User: How does this nanobody sit on its target, the Arabidopsis thaliana mitochondrial RNA helicase DExH16 (SUV3)?

Target: LVEDILKVTGDDVEVHTYERLSPLVPLKVPVSSVSSIKTGDCLVTFSRKDIYAYKKTIERAGKHLCSVVYGSLPPETRTAQATRFNDETNDFDVLVASDAIGMGLNLNISRIIFSTLQKYDGSETRDLTVSEIKQIAGRAGRFQSKFPIGEVTCLHKEDLPLLHSSLKSPSPILERAGLFPTFDLLS

Starting design: DVQLVESGGGLVQPGGSLRLSCAASGFTFDQYDVGWFRQAPGKEREFIGAIAYHGRDTWYAVSEKGRFTISRDNSKNTLYLQMNSLRPEDTAVYYCAAGKYEDHFDFESDYWGQGTLVTVSS

A model of the two together, with the target as the first chain:
């Protein structure tokens, strides 16, 4: 849950505050062009077809190679993809992923980019909930990591108002004064 | 005049190894994803694995994990399949294909080779 904070044993303050010491910065400018993709970006989309379409688009621009993560990948493949993304010695430095990111994976994500704020849920296309947006966006940045400050934005400027309003809303399930380690690897 | 020509097939004993090659000509090899398929007698054609156009990304059918290795050399317009720990059920005609990787296991082939026979038998 919060092993890094548990190792700082003298601090009995509300654990949620120290576990989320990385600020999350909602950007005001969308990523409208492949030329604006940079090392540590995670482009989030909600279909496998779009994952591979974005991967090819980014790779054909010639500046980055992409790892991919989505729920139906075999576990060993997901681990290999995450390891490759985290490895600073190669040029697989961009991630294209579904909302299944962080399913037991350590991912050093600098910036989350939402390709859309809608998803098909098996029966209809709907907006992401505030909780979904916060959980996905919160994967950017980690205290004492390569990217201690996380950024979040969208591909399309039309989505920024919903992103920003969602990040300002109180979590509907939070009563605890802010304890948050949902996708961090424990241990 | 697109051509994909497989070579390196033959008879090998169980537990042995073979390295297949696929020489490509008549198209821009380094702009195509390429892959290997096989077809045993009386069976449907089966995907083995593929490698991306830049040579840095590979994927394999689950049944072939750990025994087969795909590589490519874009300077020689050649695709390779290294097969180890061969078993009698690996007996098949092996085909190379050039196309596009569209999904996890969905390889759309534009061009096919003629095949090379691999027989694994005592």
């Amino acid at each position: 849950l919060v092993e890094d904070i548990l190792k700082v044993t003298g601090d009995d303050v509300e654990v949620h505050t120290y576990e989320r010491l990385s600020p999350l910065v909602p950007l005001k400018v969308p990523v409208s062009s492949v030329s604006s993709i940079k090392t540590g970006d995670c482009l989030v989309t909600f279909s496998r077809k779009d994952i591979y379409a974005y991967k090819k688009t980014i790779e054909r621009a010639g500046k980055h190679l992409c790892s991919v993560v989505y729920g139906s990948l075999p576990p060993e493949t997901r681990t290999a993809q995450a390891t490759r993304f985290n490895d600073e010695t190669n040029d697989f430095d961009v991630l294209v992923a579904s909302d299944a990111i962080g399913m037991g994976l350590n991912l050093n994500i600098s910036r989350i980019i939402f390709s859309t704020l809608q998803k098909y849920d098996g029966s209809e296309t709907r907006d992401l909930t505030v909780s979904e947006i916060k959980q996905i966006a919160g994967r950017a940045g980690r205290f004492q990591s390569k990217f201690p400050i996380g950024e979040v934005t969208c591909l399309h400027k039309e989505d920024l108002p919903l992103l920003h309003s969602s990040l300002k809303s109180p979590s509907p399930i939070l009563e605890r004064a802010g304890l948050f380690p949902t996708f961090d690897l424990l241990s | 005049d697109v051509q994909l020509v497989e070579s390196g097939g033959g008879l090998v004993q169980p537990g042995g190894s073979l390295r297949l090659s696929c020489a490509a000509s008549g198209f821009t090899f380094d702009q195509y994803d390429v892959g290997w398929f096989r077809q045993a007698p009386g069976k449907e054609r089966e995907f083995i694995g593929a490698i991306a156009y830049h040579g840095r990304d590979t994927w394999y059918a689950v049944s072939e994990k750990g025994r087969f290795t795909i590589s490519r050399d874009n300077s020689k317009n050649t695709l390779y399949l290294q097969m180890n720990s061969l078993r009698p059920e690996d007996t098949a005609v092996y085909y190379c294909a050039a196309g596009k990787y569209e999904d996890h296991f969905d390889f759309e082939s534009d061009y096919w080779g003629q095949g090379t026979l691999v027989t694994v038998s005592s």

Expert: Mostly through CDR2. With each chain numbered sequentially, binder Y53 rests against target R60, and binder H54 hydrogen-bonds to target E59. Binder R56 lies against target L65 and F92 and pairs with D91, while binder D57 forms salt bridges with target K55 and R84, despite the like-charged E59 nearby. From CDR1 and CDR3, binder D33 and D103 pair with target K56 and R48, respectively. All structures and outcomes here come from computation rather than measurement.

User: What does Y to K at position 53 do?

Expert: Predicted affinity falls sharply. The tyrosine ring lies against target R60, but the lysine variant has no reliable placement. A positive charge probably suits this spot poorly, with target K56 and R60 nearby. The starting design stays.

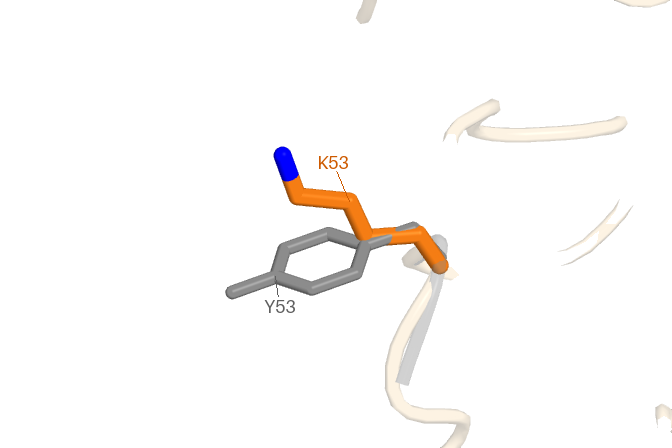
Y to K at position 53, with the old side chain gray and the new one orange; target residues, blue in close-ups, are too distant to appear here. Only one of the repeated predictions is pictured each time, with dashes for its possible hydrogen bonds; the description keeps to bonds found in a majority of the models.

User: And Y to W at position 53?

Expert: Computed binding goes up. Tryptophan keeps the contact with target R60 and also covers E59, plausibly because its larger ring spans both side chains. Binder Q31 gains a backbone hydrogen bond to target R60. This becomes the best design so far.

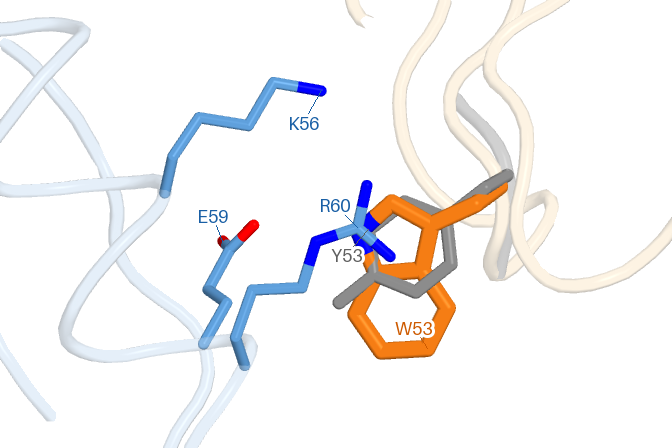
Y to W at position 53, beside target K56, E59 and R60.

User: What about Q to H at position 31 with W to Y at position 53?

Expert: There is a large fall in predicted affinity. Binder Q31 and W53 both engage target R60, and without them the complex cannot be modelled with confidence. Since the starting design accommodates Y53, suspicion falls on the histidine. Neither replacement is kept.

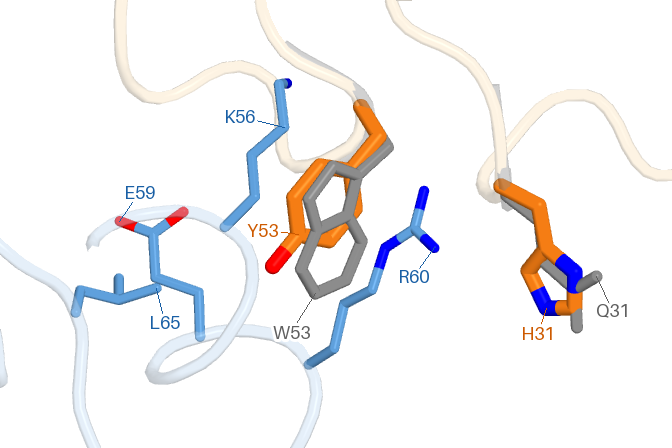
Q to H at position 31 and W to Y at position 53, with target K56, E59, R60 and L65.

User: K to E at position 100, with H to Y at position 104?

Expert: Predicted affinity rises, and both CDR3 replacements carry forward. Binder K100 only grazes target K56, whereas E100 settles against it, perhaps because the charges no longer repel. Binder H104 leans on target Y52; the new tyrosine makes a backbone hydrogen bond there and reaches target L73, P74 and T77. Elsewhere, binder K65 pairs with target E76, and binder D103 and F105 nestle against target R48 and P74, respectively. Neither replacement can take sole credit.

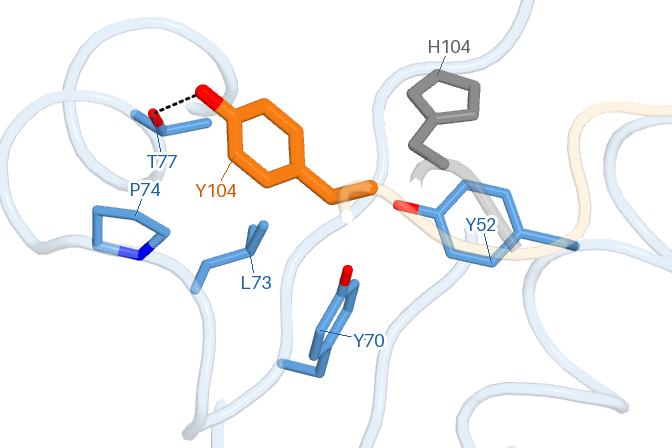
H to Y at position 104, with target Y52, Y70, L73, P74 and T77.

User: How does R to H at position 56 fare with F to H at position 105?

Expert: Computed binding goes down steeply, so both are dropped. Binder R56 pairs with target D91 and binder F105 touches target P74, but the variant finds no dependable position. Histidine, shorter than arginine and mostly neutral, may fail to hold the salt bridge, though either replacement could be responsible.

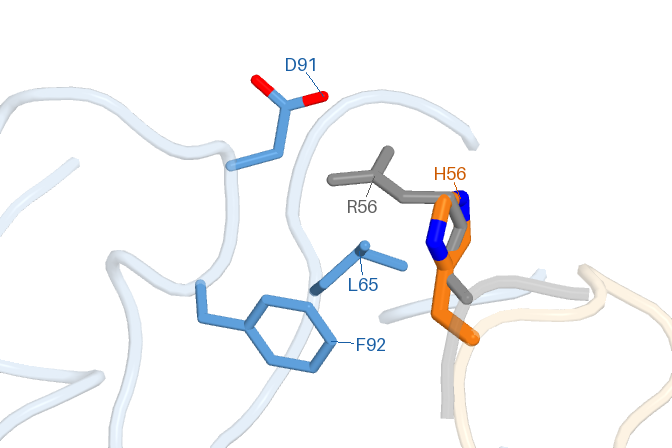
R to H at position 56, with target L65, D91 and F92.

User: Q to E at position 31, with F to L at position 105?

Expert: Predicted affinity rises, making this the best design so far. Binder E31 keeps the backbone hydrogen bond to target R60 but loses glutamine's other bond to it. Binder L105 has no steady contact where phenylalanine meets target P74. Binder K65 also loses target E76, and binder Y104 loses target T77 and its backbone bond to target Y52. Glutamate may suit the positive surroundings, but the contacts do not explain the gain.

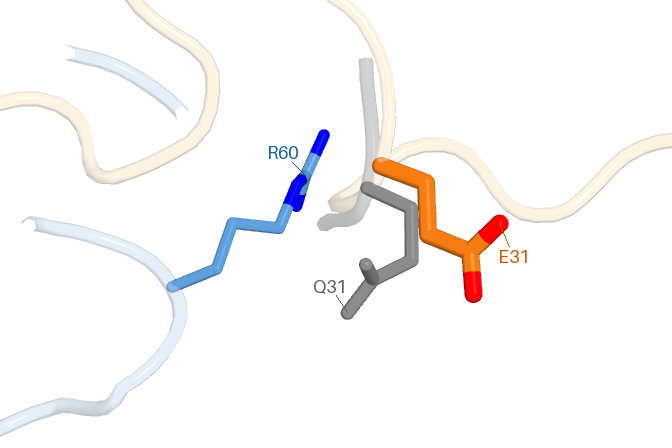
Q to E at position 31, beside target R60.

User: What happens with W to K at position 53?

Expert: Predicted affinity falls a long way, and tryptophan stays. Its ring covers target E59 and R60, while lysine again leaves the placement uncertain, consistent with a positive charge being unwelcome here.

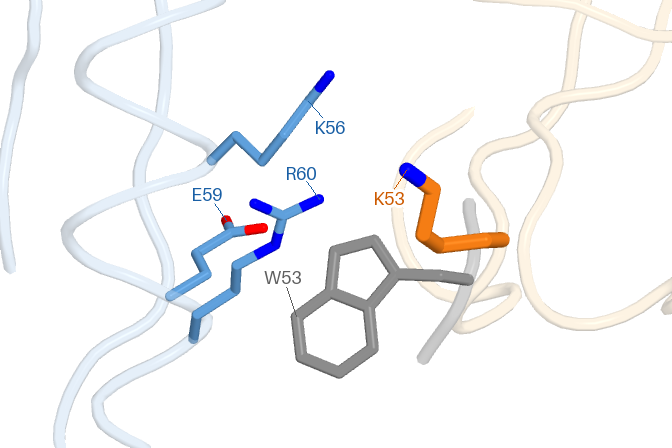
W to K at position 53, with target K56, E59 and R60.

User: R to M at position 56, with E to N at position 102?

Expert: Computed binding goes far down, and neither is kept. No trustworthy arrangement of the complex emerges. Binder E102 only brushes target R48, K49 and Y52, whereas binder R56 makes a salt bridge to target D91 that methionine cannot form. That makes position 56 the likelier cause, without isolating it.

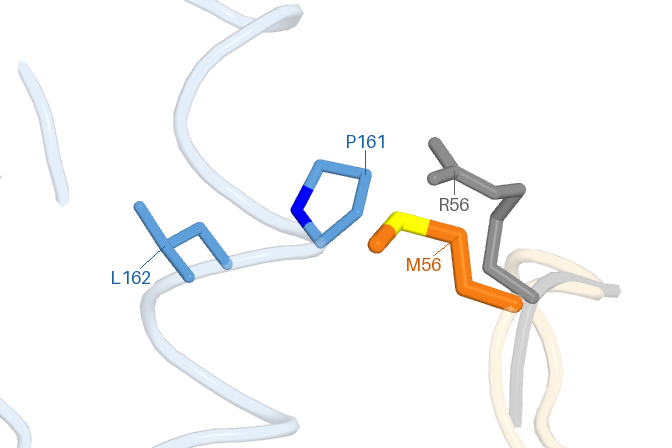
R to M at position 56, with target P161 and L162.

User: And D to K at position 57?

Expert: The fall in predicted affinity is large, so aspartate remains. It bridges target K55 and R84, and with lysine the nanobody has no convincing placement. Reversing the charge probably turns those attractions into repulsions, outweighing any relief near target E59.

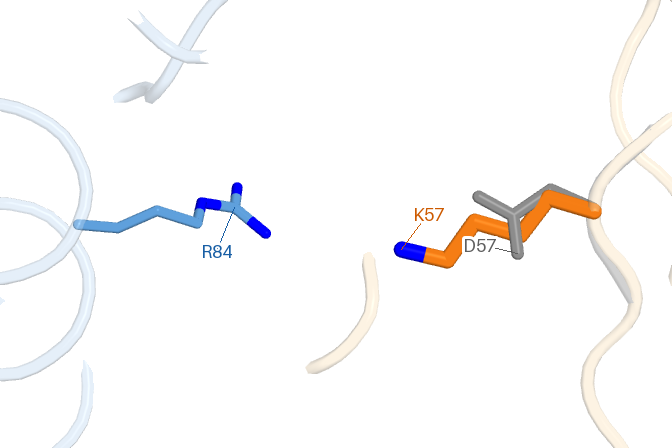
D to K at position 57, with target R84.

User: E to W at position 102, with D to R at position 103?

Expert: Computed binding goes down heavily, and both are set aside. Binder W102, like the glutamate, only skims the target. Binder D103 has no stable contact in the best design so far, while R103 lies against target Y52. Other contacts form, including binder W59 with target K55, but binder E31 loses its bond to target R60 and binder Y101 leaves target Y52. Removing two acids and adding a base near target R48 and K49 may be the cost.

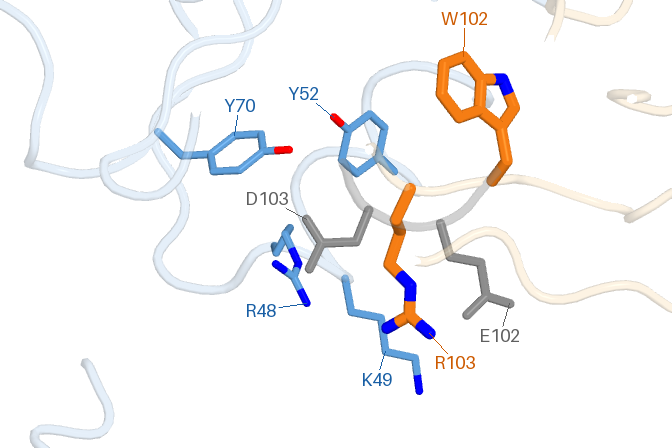
E to W at position 102 and D to R at position 103, with target R48, K49, Y52 and Y70.

User: What about A to Y at position 52 with E to S at position 102?

Expert: Computed binding goes up, and this becomes the best design so far. Binder A52 makes no lasting contact, but tyrosine reaches target K55, whose long hydrocarbon stem can support a ring. Binder S102 stays peripheral, just grazing target Y52. Binder E100 gains a backbone hydrogen bond to target K56, and binder D103 and Y104 gain contacts with target Y52. Meanwhile binder Y101 leaves that residue and binder R56 leaves target F92. The added ring may help, but its effect cannot be separated from the serine's.

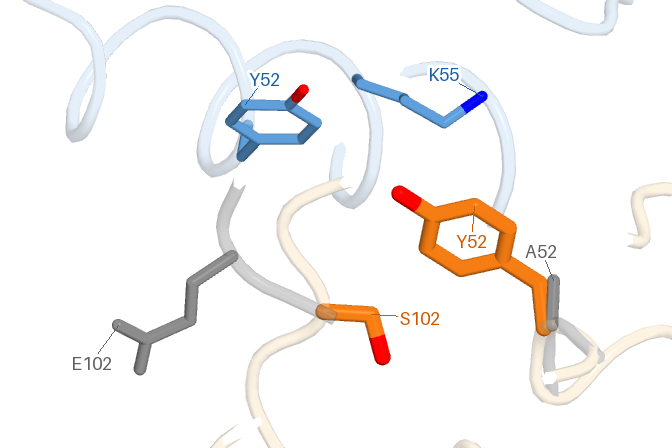
A to Y at position 52 and E to S at position 102, with target Y52 and K55.

User: W to E at position 53?

Expert: Predicted affinity holds about level, so tryptophan stays. Glutamate gives up the ring's contact with target E59 but still lies along R60 and forms salt bridges with target K56 and R60. Binder D33 also pairs with target K56, while binder D103 loses packing against target R48 and a hydrogen bond to target Y70. Charge pairing seems to offset the losses.

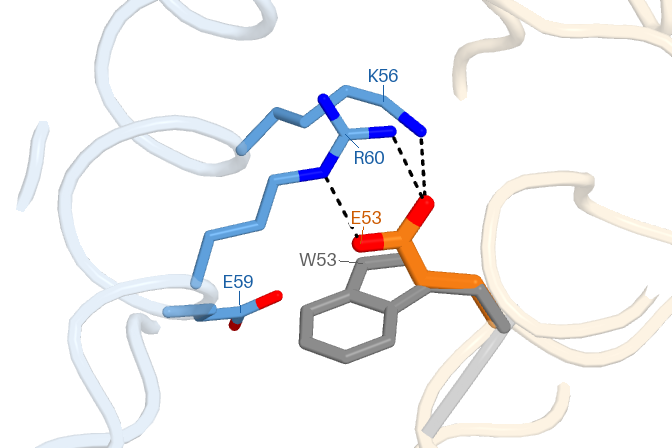
W to E at position 53, with target K56, E59 and R60.

User: R to Y at position 56, with D to V at position 57?

Expert: Predicted affinity falls steeply, and neither carries forward. The original pair makes salt bridges to target D91, K55 and R84. Neutral side chains cannot supply these, which may be why the variant lacks a reliable binding position.

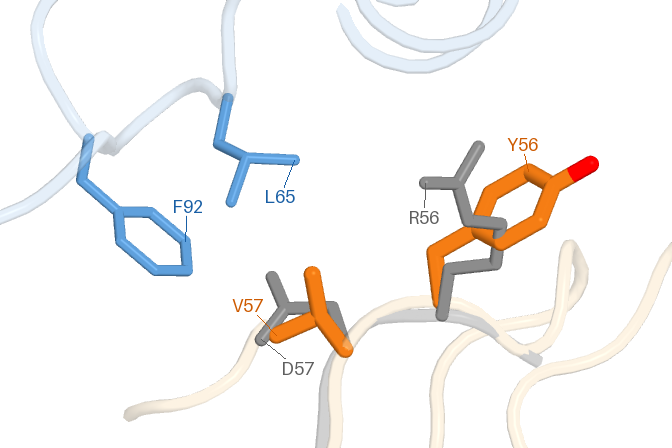
R to Y at position 56 and D to V at position 57, with target L65 and F92.

User: D to Y at position 57, with Y to D at position 104?

Expert: Computed binding goes down by a wide margin, and both are discarded. The nanobody shifts, with Y57 lying against target L65 and F92 without aspartate's bridges to K55 and R84. Binder D104 pairs with target R84 but gives up tyrosine's contacts with target Y52, V68 and Q81. Binder H54 also loses packing against target E59 and L65. New bonds from binder E31 and Y52 apparently do not compensate.

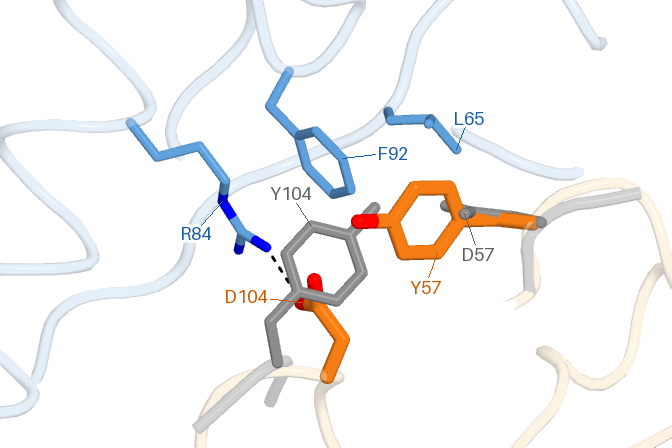
D to Y at position 57 and Y to D at position 104, with target L65, R84 and F92.

User: Which design ranks highest overall?

Expert: The one carrying E31, Y52, W53, E100, S102, Y104 and L105. Its predicted affinity is far above the starting design's, and its interface is modelled with confidence.

Final design: DVQLVESGGGLVQPGGSLRLSCAASGFTFDEYDVGWFRQAPGKEREFIGAIYWHGRDTWYAVSEKGRFTISRDNSKNTLYLQMNSLRPEDTAVYYCAAGEYSDYLDFESDYWGQGTLVTVSS

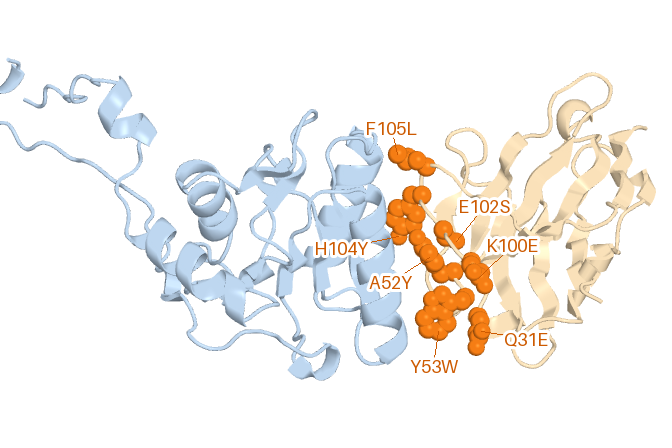
The whole final complex, with the target pale blue, the binder pale orange and side chains that differ from the start as orange spheres.

User: What does this target want from a binder?

Expert: The predictions favor aromatic and acidic side chains against a largely positive helical face. In CDR2, that means tryptophan or glutamate at position 53 by target R60, and aspartate at 57 between target K55 and R84. The top design also sets binder Y52 against target K55, binder H54 against target E59 and binder R56 against target D91.

In CDR3, the favored combination has binder E100 at target K56 and binder D103 at target R48 and Y70. Binder Y104 engages target Y52, V68, Q81 and R84, and binder L105 now rests among target R48, Y70, L73 and P74. The evidence for these positions comes from paired replacements.

The predictions most clearly disfavor lysine at 53 or 57. Computed binding also goes far down in every variant that removes binder R56, D103 or Y104, though each of those carries a second replacement.